Biochemist: What surface does this nanobody cover on its target, a bacterial heme-binding protein? Both chains are numbered sequentially, without antibody numbering.

Target: MKLCRYIDNLLFVLCLGAAQALHASDVVSSQNIGMELAQDIAYESVLACRKDGYSVSAVVVDRYGILRAALRDDLAARFTLEIAERKANMTVMSWSDSGEFRELRQDIRPELNHIDGLIVMVGGVKITSGGYNLGAVGVSGAPGGELDAACARQALENLSERIEFAIE

Starting nanobody: QWQLVESGGGLVQAGGSLRLSCTASGFTFEIFAMGWYRQTAGNEREWVALIFPLGFIIYADSVKGRFTISRDNAKNTVYLQMNSLKPEDTAVYYCTAFGSTSSGKSTEYWGQGTPVTVSS

A model of the two together, with the target as the first chain:
Amino acid sequence: MKLCRYIDNLLFVLCLGAAQALHASDVVSSQNIGMELAQDIAYESVLACRKDGYSVSAVVVDRYGILRAALRDDLAARFTLEIAERKANMTVMSWSDSGEFRELRQDIRPELNHIDGLIVMVGGVKITSGGYNLGAVGVSGAPGGELDAACARQALENLSERIEFAIE
Amino acid sequence: QWQLVESGGGLVQAGGSLRLSCTASGFTFEIFAMGWYRQTAGNEREWVALIFPLGFIIYADSVKGRFTISRDNAKNTVYLQMNSLKPEDTAVYYCTAFGSTSSGKSTEYWGQGTPVTVSS
């Protein structure tokens, strides 16, 4: 039954009204990483470092820097969880891998390193899908931040299909 | 093509105020950290104020309490309100942006600079 067609010439106000733009100012939607993907990224990061002989902590924070998953490998040093989280926080705050941020903004590094919850050190890697910022993973415990970051990048590569298709 | 266009500089008496503006185009403004640097004659550029995408702000010690940075994502504009200006604030002020391009690589952008002169 096509009732809408009959009143088309009488302004089809119902159809024109349905074409009005949605009022988006009262409610916003955003994409954020889910717990299952976050835990798998953290786990794959730990496993990537184990393959190279390193015991690390891996932490995933969501797009707002709120903890989503955290794993400390059995032999990872006491404070590697905190350092991994602070690397991830720096990454979501700047929306740049923490190593790239460190390279480009060395002048403000002392100021930022005094702020609780942040650290400007290599080892935080952003998690991106379809142009959306989902969060970040931070790794700490390898013998250098570049090795920490390599573990995170390997984890993201291993999960790349899930990450790519997380947002349809 | 990206662009940063500063405005609002000029000559002002000590104790006065100026408001700098920087309007951005050609990149996704709301996911970039925006800021102001300044350069006095014979010196390196120094950071003045930065505002990050989620609203976190840092100020250089020399301007805390006198300068206020803000951003308006709807207008792709960052502002620097400069109050209680001192002759030591005389500099060329540069708008800067730091963030990731669509290729995912982090980059920085710099405006052409706007001169500010504070007379005693």

Structural biologist: It covers a largely hydrophobic patch of helices and loops, with polar and charged residues alongside. The structures and binding effects are all a model's predictions, presumably sensible guesses but never measurements.

Biochemist: Call the best design so far the template. What does F56->T do to the starting one?

Structural biologist: F56, in CDR2, rests against target M93 and I115. Threonine is predicted to destabilize the complex greatly. No reliable pose emerges, but a small polar side chain probably covers those hydrophobic residues poorly.

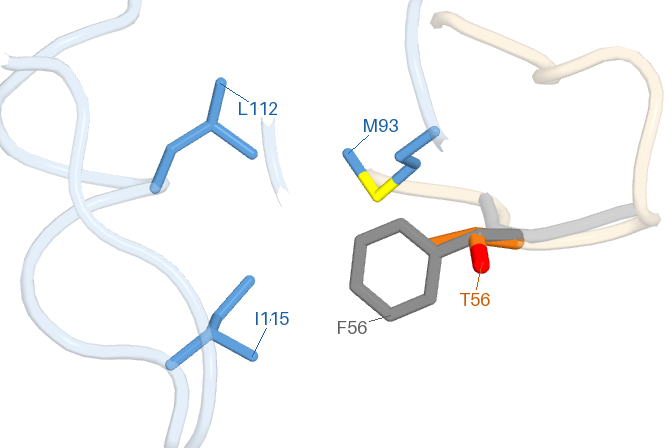
F56->T overlaid on the template's pose, with the old side chain gray, the new one orange, and target M93, L112 and I115 blue. Each close-up shows one of several predicted models, with close polar atoms joined by dashes; only those that persist from model to model count as bonds in the text.

Biochemist: What about F52->M, I58->L and F98->L together?

Structural biologist: In CDR2, F52 contacts target M93, S94 and F101, while I58 meets target I108 and L112. F98, in CDR3, lies against target S96, F101, L104 and R105. The variant underperforms in silico and cannot be placed confidently. Lost aromatic packing may be responsible, though no mutation is isolated.

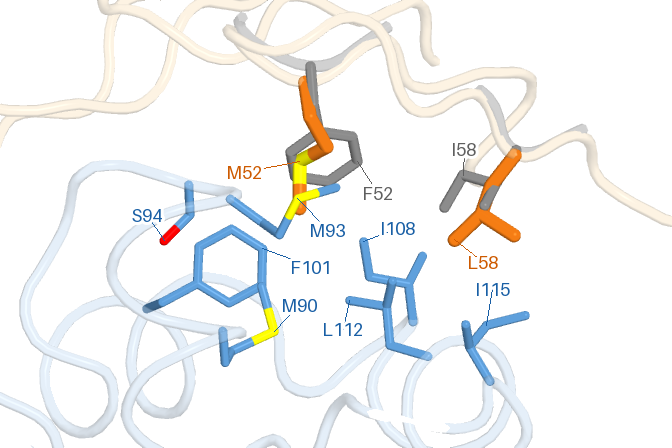
F52->M and I58->L near target M93, F101, I108 and L112.

Biochemist: And I31->D, F56->L and S106->A?

Structural biologist: I31, in CDR1, grazes target W95, and F56 covers target M93 and I115. S106, in CDR3, hydrogen-bonds to target S96 and E100. Computed binding goes up sharply, making this the template.

D31 now packs against target W95, L56 keeps phenylalanine's partners, and A106 lies against target E100, bonding to it through the backbone. Binder L54 also gains target M93. Closer packing may help, but the mutations share the credit.

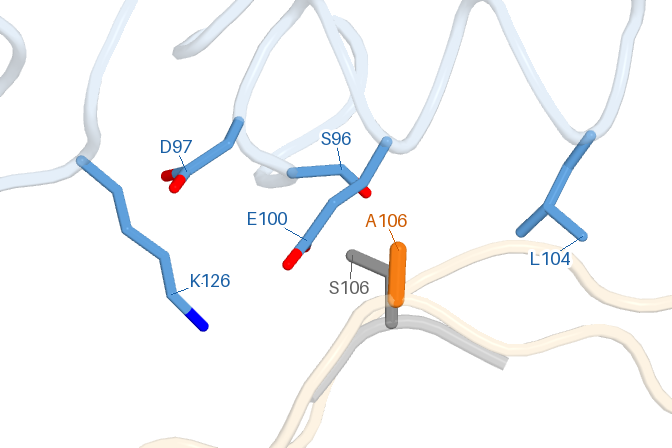
S106->A near target S96, E100 and L104.

Biochemist: How do S100->G and K105->R fare?

Structural biologist: Both are in CDR3. S100 hydrogen-bonds to target K126 and the backbone of target W95, while K105 brushes target E100. The pair is expected to enhance affinity and joins the template.

G100 bonds to serine's partners using its backbone, and binder R105 only skims target S96 and E100. Elsewhere, D31 gains a salt bridge to target R63, binder P53 meets target M93, and the backbone of binder S102 bonds to target T128. Glycine may let the loop settle closer, though arginine could contribute.

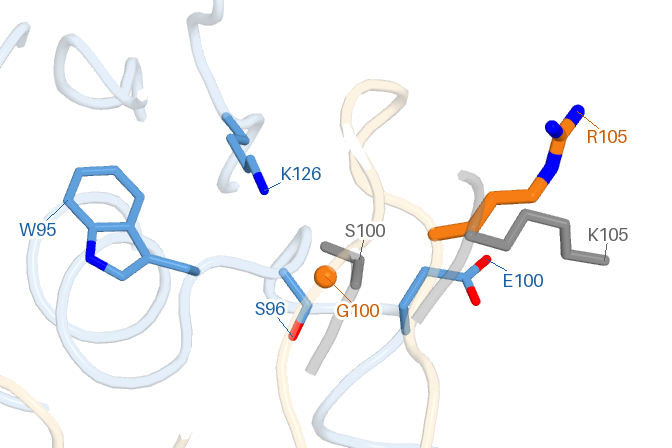
S100->G and K105->R near target W95, S96, E100 and K126.

Biochemist: What happens with G100->I and R105->K?

Structural biologist: G100 has those backbone bonds to target W95 and K126, and binder R105 lightly touches target S96 and E100. This variant is far less likely to bind, by the model. It has no dependable pose, so crowding by the branched isoleucine is only an inference.

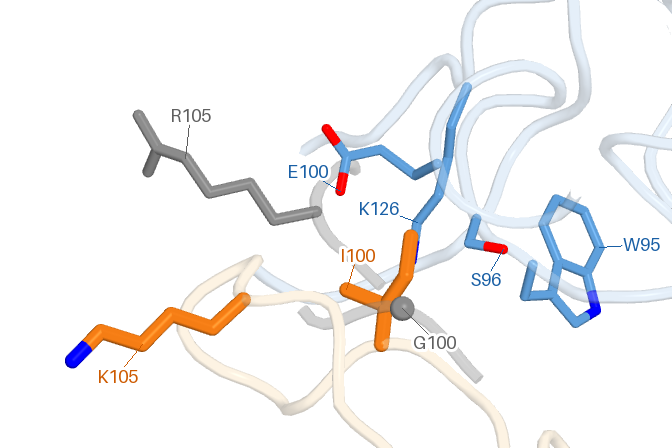
G100->I and R105->K on the template's pose, near target W95, E100 and K126.

Biochemist: And G100->N alone?

Structural biologist: It replaces the same glycine beside target W95 and K126, and computed binding drops steeply. The model settles on no clear arrangement, but here the loss belongs to position 100. Even a polar side chain may lack room, or disfavor the backbone shape that glycine allows.

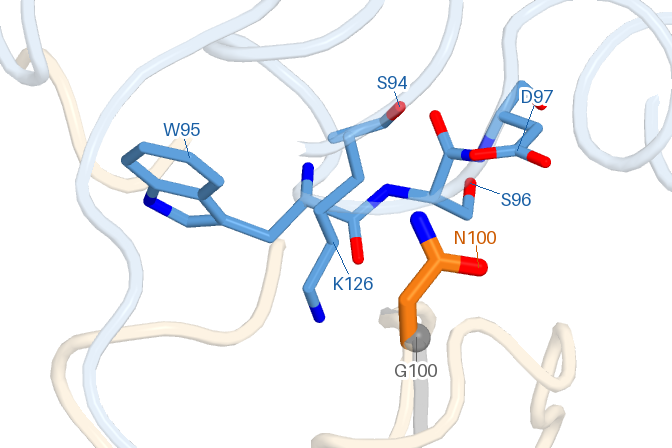
G100->N on the template's pose, near target W95, S96 and K126.

Biochemist: What about F98->G, R105->K and T107->H in CDR3?

Structural biologist: In this template, F98 leans on the target's F101 and R105. The binder's own R105 skims target S96 and E100, and T107 grazes target L104. The combination is predicted to destabilize the complex severely.

G98 hardly reaches target S94 and R105, while K105 and H107 remain peripheral. Binder A106 loses its bond to target E100, although binder W47 gains one to target D107. Removing the aromatic ring plausibly leaves a gap, but the other mutations may matter too.

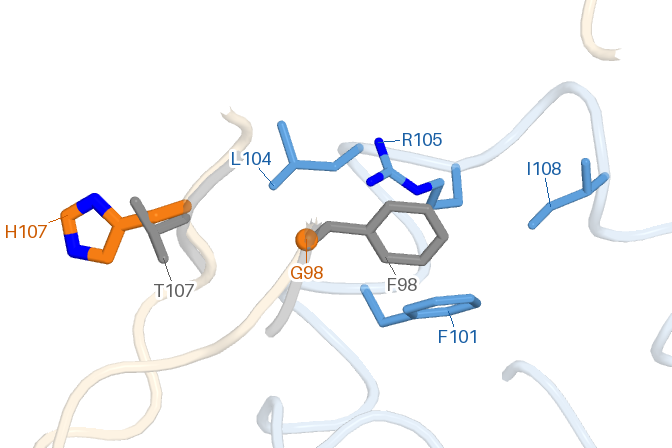
F98->G and T107->H near target F101, L104 and R105.

Biochemist: What does D31->P do?

Structural biologist: D31 forms a salt bridge with target R63, packs against target W95 and hydrogen-bonds to target N133. Proline is expected to reduce affinity greatly. It merely brushes target S94 and W95, binder P53 loses its packing, and G100 loses its bond to target K126. Losing the carboxylate and stiffening the backbone probably unsettle the neighboring loops.

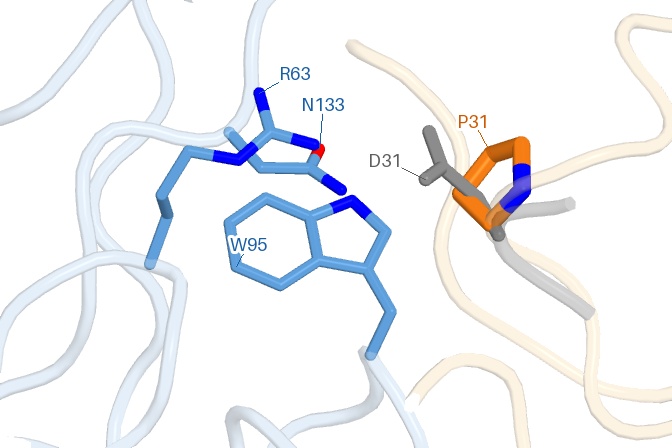
D31->P near target R63, W95 and N133.

Biochemist: And D31->I, the starting residue?

Structural biologist: Again the aspartate's partners are target R63, W95 and N133. The variant underperforms by a wide margin in silico, with no trustworthy pose. Isoleucine lacks proline's backbone constraint, so this suggests that aspartate's charge and hydrogen bonding matter in themselves.

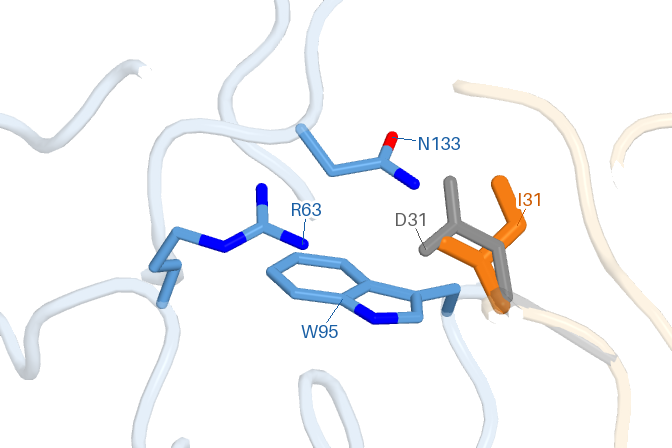
D31->I on the template's pose, near target R63, W95 and N133.

Biochemist: How about L54->R, L56->F and G100->S?

Structural biologist: L54, in CDR2, sits against target Y64 and M93, L56 covers target M93 and I115, and G100 bonds to target W95 and K126. By the model, binding becomes much less likely. The new contacts are uncertain. F56 and S100 both fit in the starting complex, which casts suspicion on arginine without clearing the reversions.

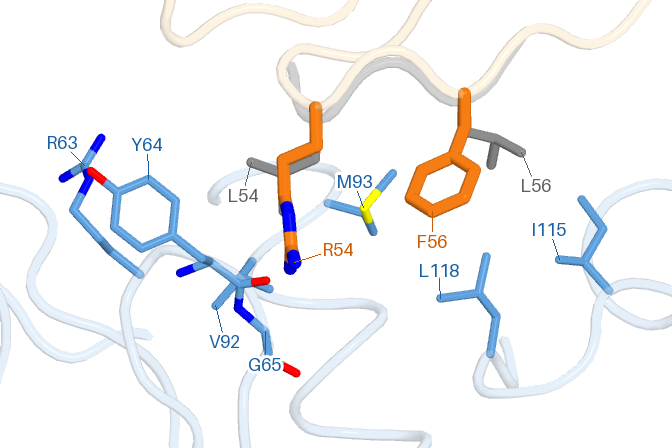
L54->R and L56->F on the template's pose, near target R63, Y64, M93 and I115.

Biochemist: What does L54->R do by itself?

Structural biologist: Only the leucine against target Y64 and M93 changes, and that is predicted to destabilize the complex strongly. There is no convincing pose to inspect, but arginine would bring charge into a hydrophobic contact, and nearby target R63 might repel it.

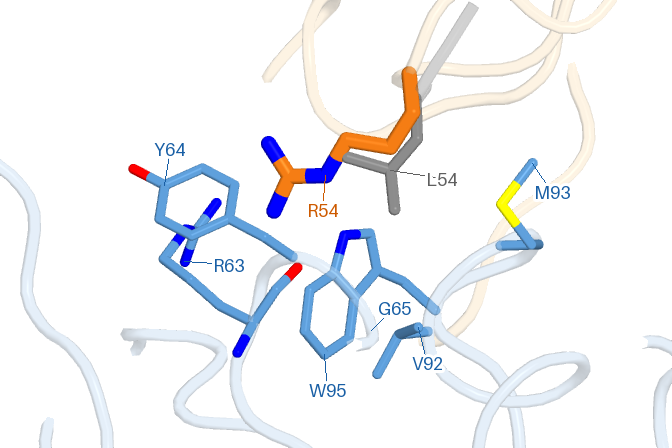
L54->R on the template's pose, near target R63, Y64 and M93.

Biochemist: And G99->T, G100->L and R105->K?

Structural biologist: G99, in CDR3, lightly contacts target S94, W95 and S96. G100 bonds to target W95 and K126, and binder R105 skims target S96 and E100. Computed binding goes down a long way.

T99 keeps the light contacts, but L100 now lies against target S96 and E100, with a backbone bond to the serine. K105 has no steady partner. Despite some new contacts elsewhere, D31 loses target R63 and W95, and P53 loses target M93. Added bulk in CDR3 seems to shift how the other loops sit.

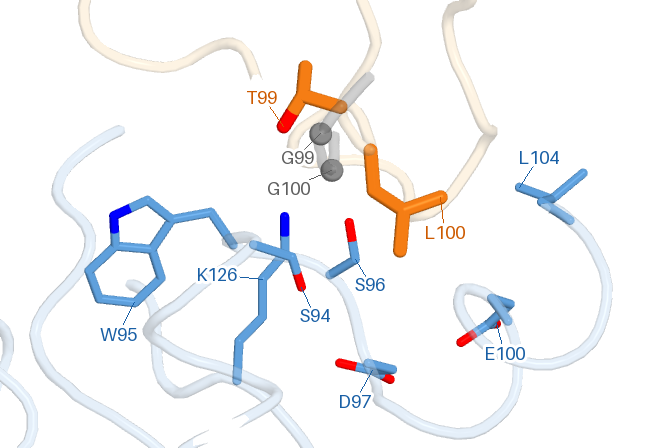
G99->T and G100->L near target W95, S96, E100 and K126.

Biochemist: What comes of D31->Y, I58->L and G100->S?

Structural biologist: D31 engages target R63, W95 and N133, I58 contacts target I108, E111 and L112, and G100 bonds to target W95 and K126. Together these mutations are expected to reduce affinity sharply.

Of the aspartate's partners, Y31 keeps only W95, and L58 lets go of target I108. S100 retains glycine's partners, but CDR3 loses backbone bonds to target T128, D97 and E100. The missing salt bridge and a displaced loop could both contribute.

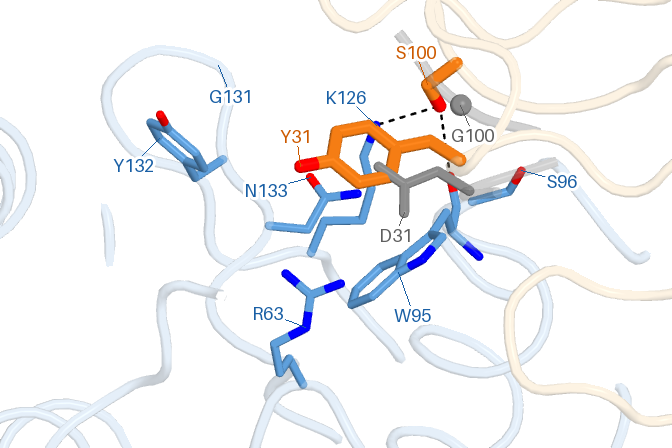
D31->Y and G100->S near target R63, W95, K126 and N133.

Biochemist: What about T107->I?

Structural biologist: T107 just reaches target L104. The variant outperforms the template in silico and takes its place. I107 touches that leucine just as lightly, so the contacts do not explain the gain.

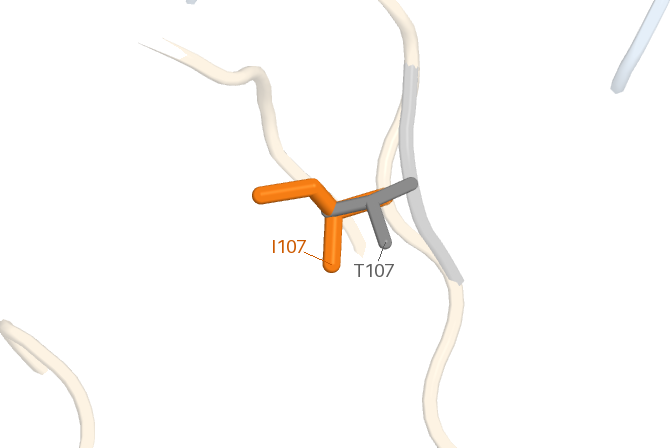
T107->I, with no target residue close enough to be drawn.

Biochemist: And P53->I with G100->H?

Structural biologist: P53, in CDR2, nestles against target M93 and W95, while G100 bonds to target W95 and K126. The model makes this variant much less likely to bind and offers no firm pose. Histidine may crowd position 100, and the proline's separate role remains unresolved.

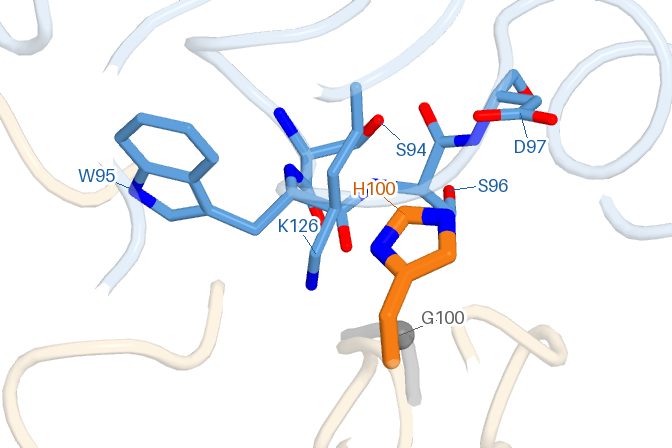
G100->H on the template's pose, near target W95, S96 and K126.

Biochemist: Which design ranks highest overall?

Structural biologist: The template carrying I31->D, F56->L, S100->G, K105->R, S106->A and T107->I. It far outperforms the start in silico, and its interface is predicted with confidence.

Its sequence: QWQLVESGGGLVQAGGSLRLSCTASGFTFEDFAMGWYRQTAGNEREWVALIFPLGLIIYADSVKGRFTISRDNAKNTVYLQMNSLKPEDTAVYYCTAFGGTSSGRAIEYWGQGTPVTVSS

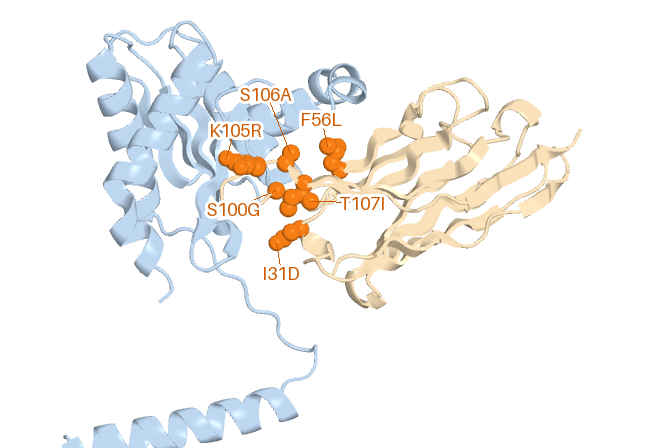
The final complex, with the target pale blue, the binder pale orange, and side chains that differ from the start as orange spheres.

Biochemist: So what does this target want from a binder?

Structural biologist: The predictions favor hydrophobic cover over target M93, F101, I108, L112 and I115, supplied by binder F52, P53, L54, L56, I58 and F98. In the binder's framework, Y37 bonds to target D107, W47 packs against target I108, and K64 pairs with target E111, though no variant tests them.

Around that patch, they favor aspartate at binder position 31, facing target R63 and N133, and glycine at 100, where the backbone bonds to target W95 and K126. Alanine fits at 106, and isoleucine is preferred to threonine at 107 for unclear reasons.

They argue most directly against a small polar residue at 56, positive charge at 54, losing the carboxylate at 31, and bulk at 100. Keeping the aromatic rings at 52 and 98 also looks prudent, though that rests on combined mutations.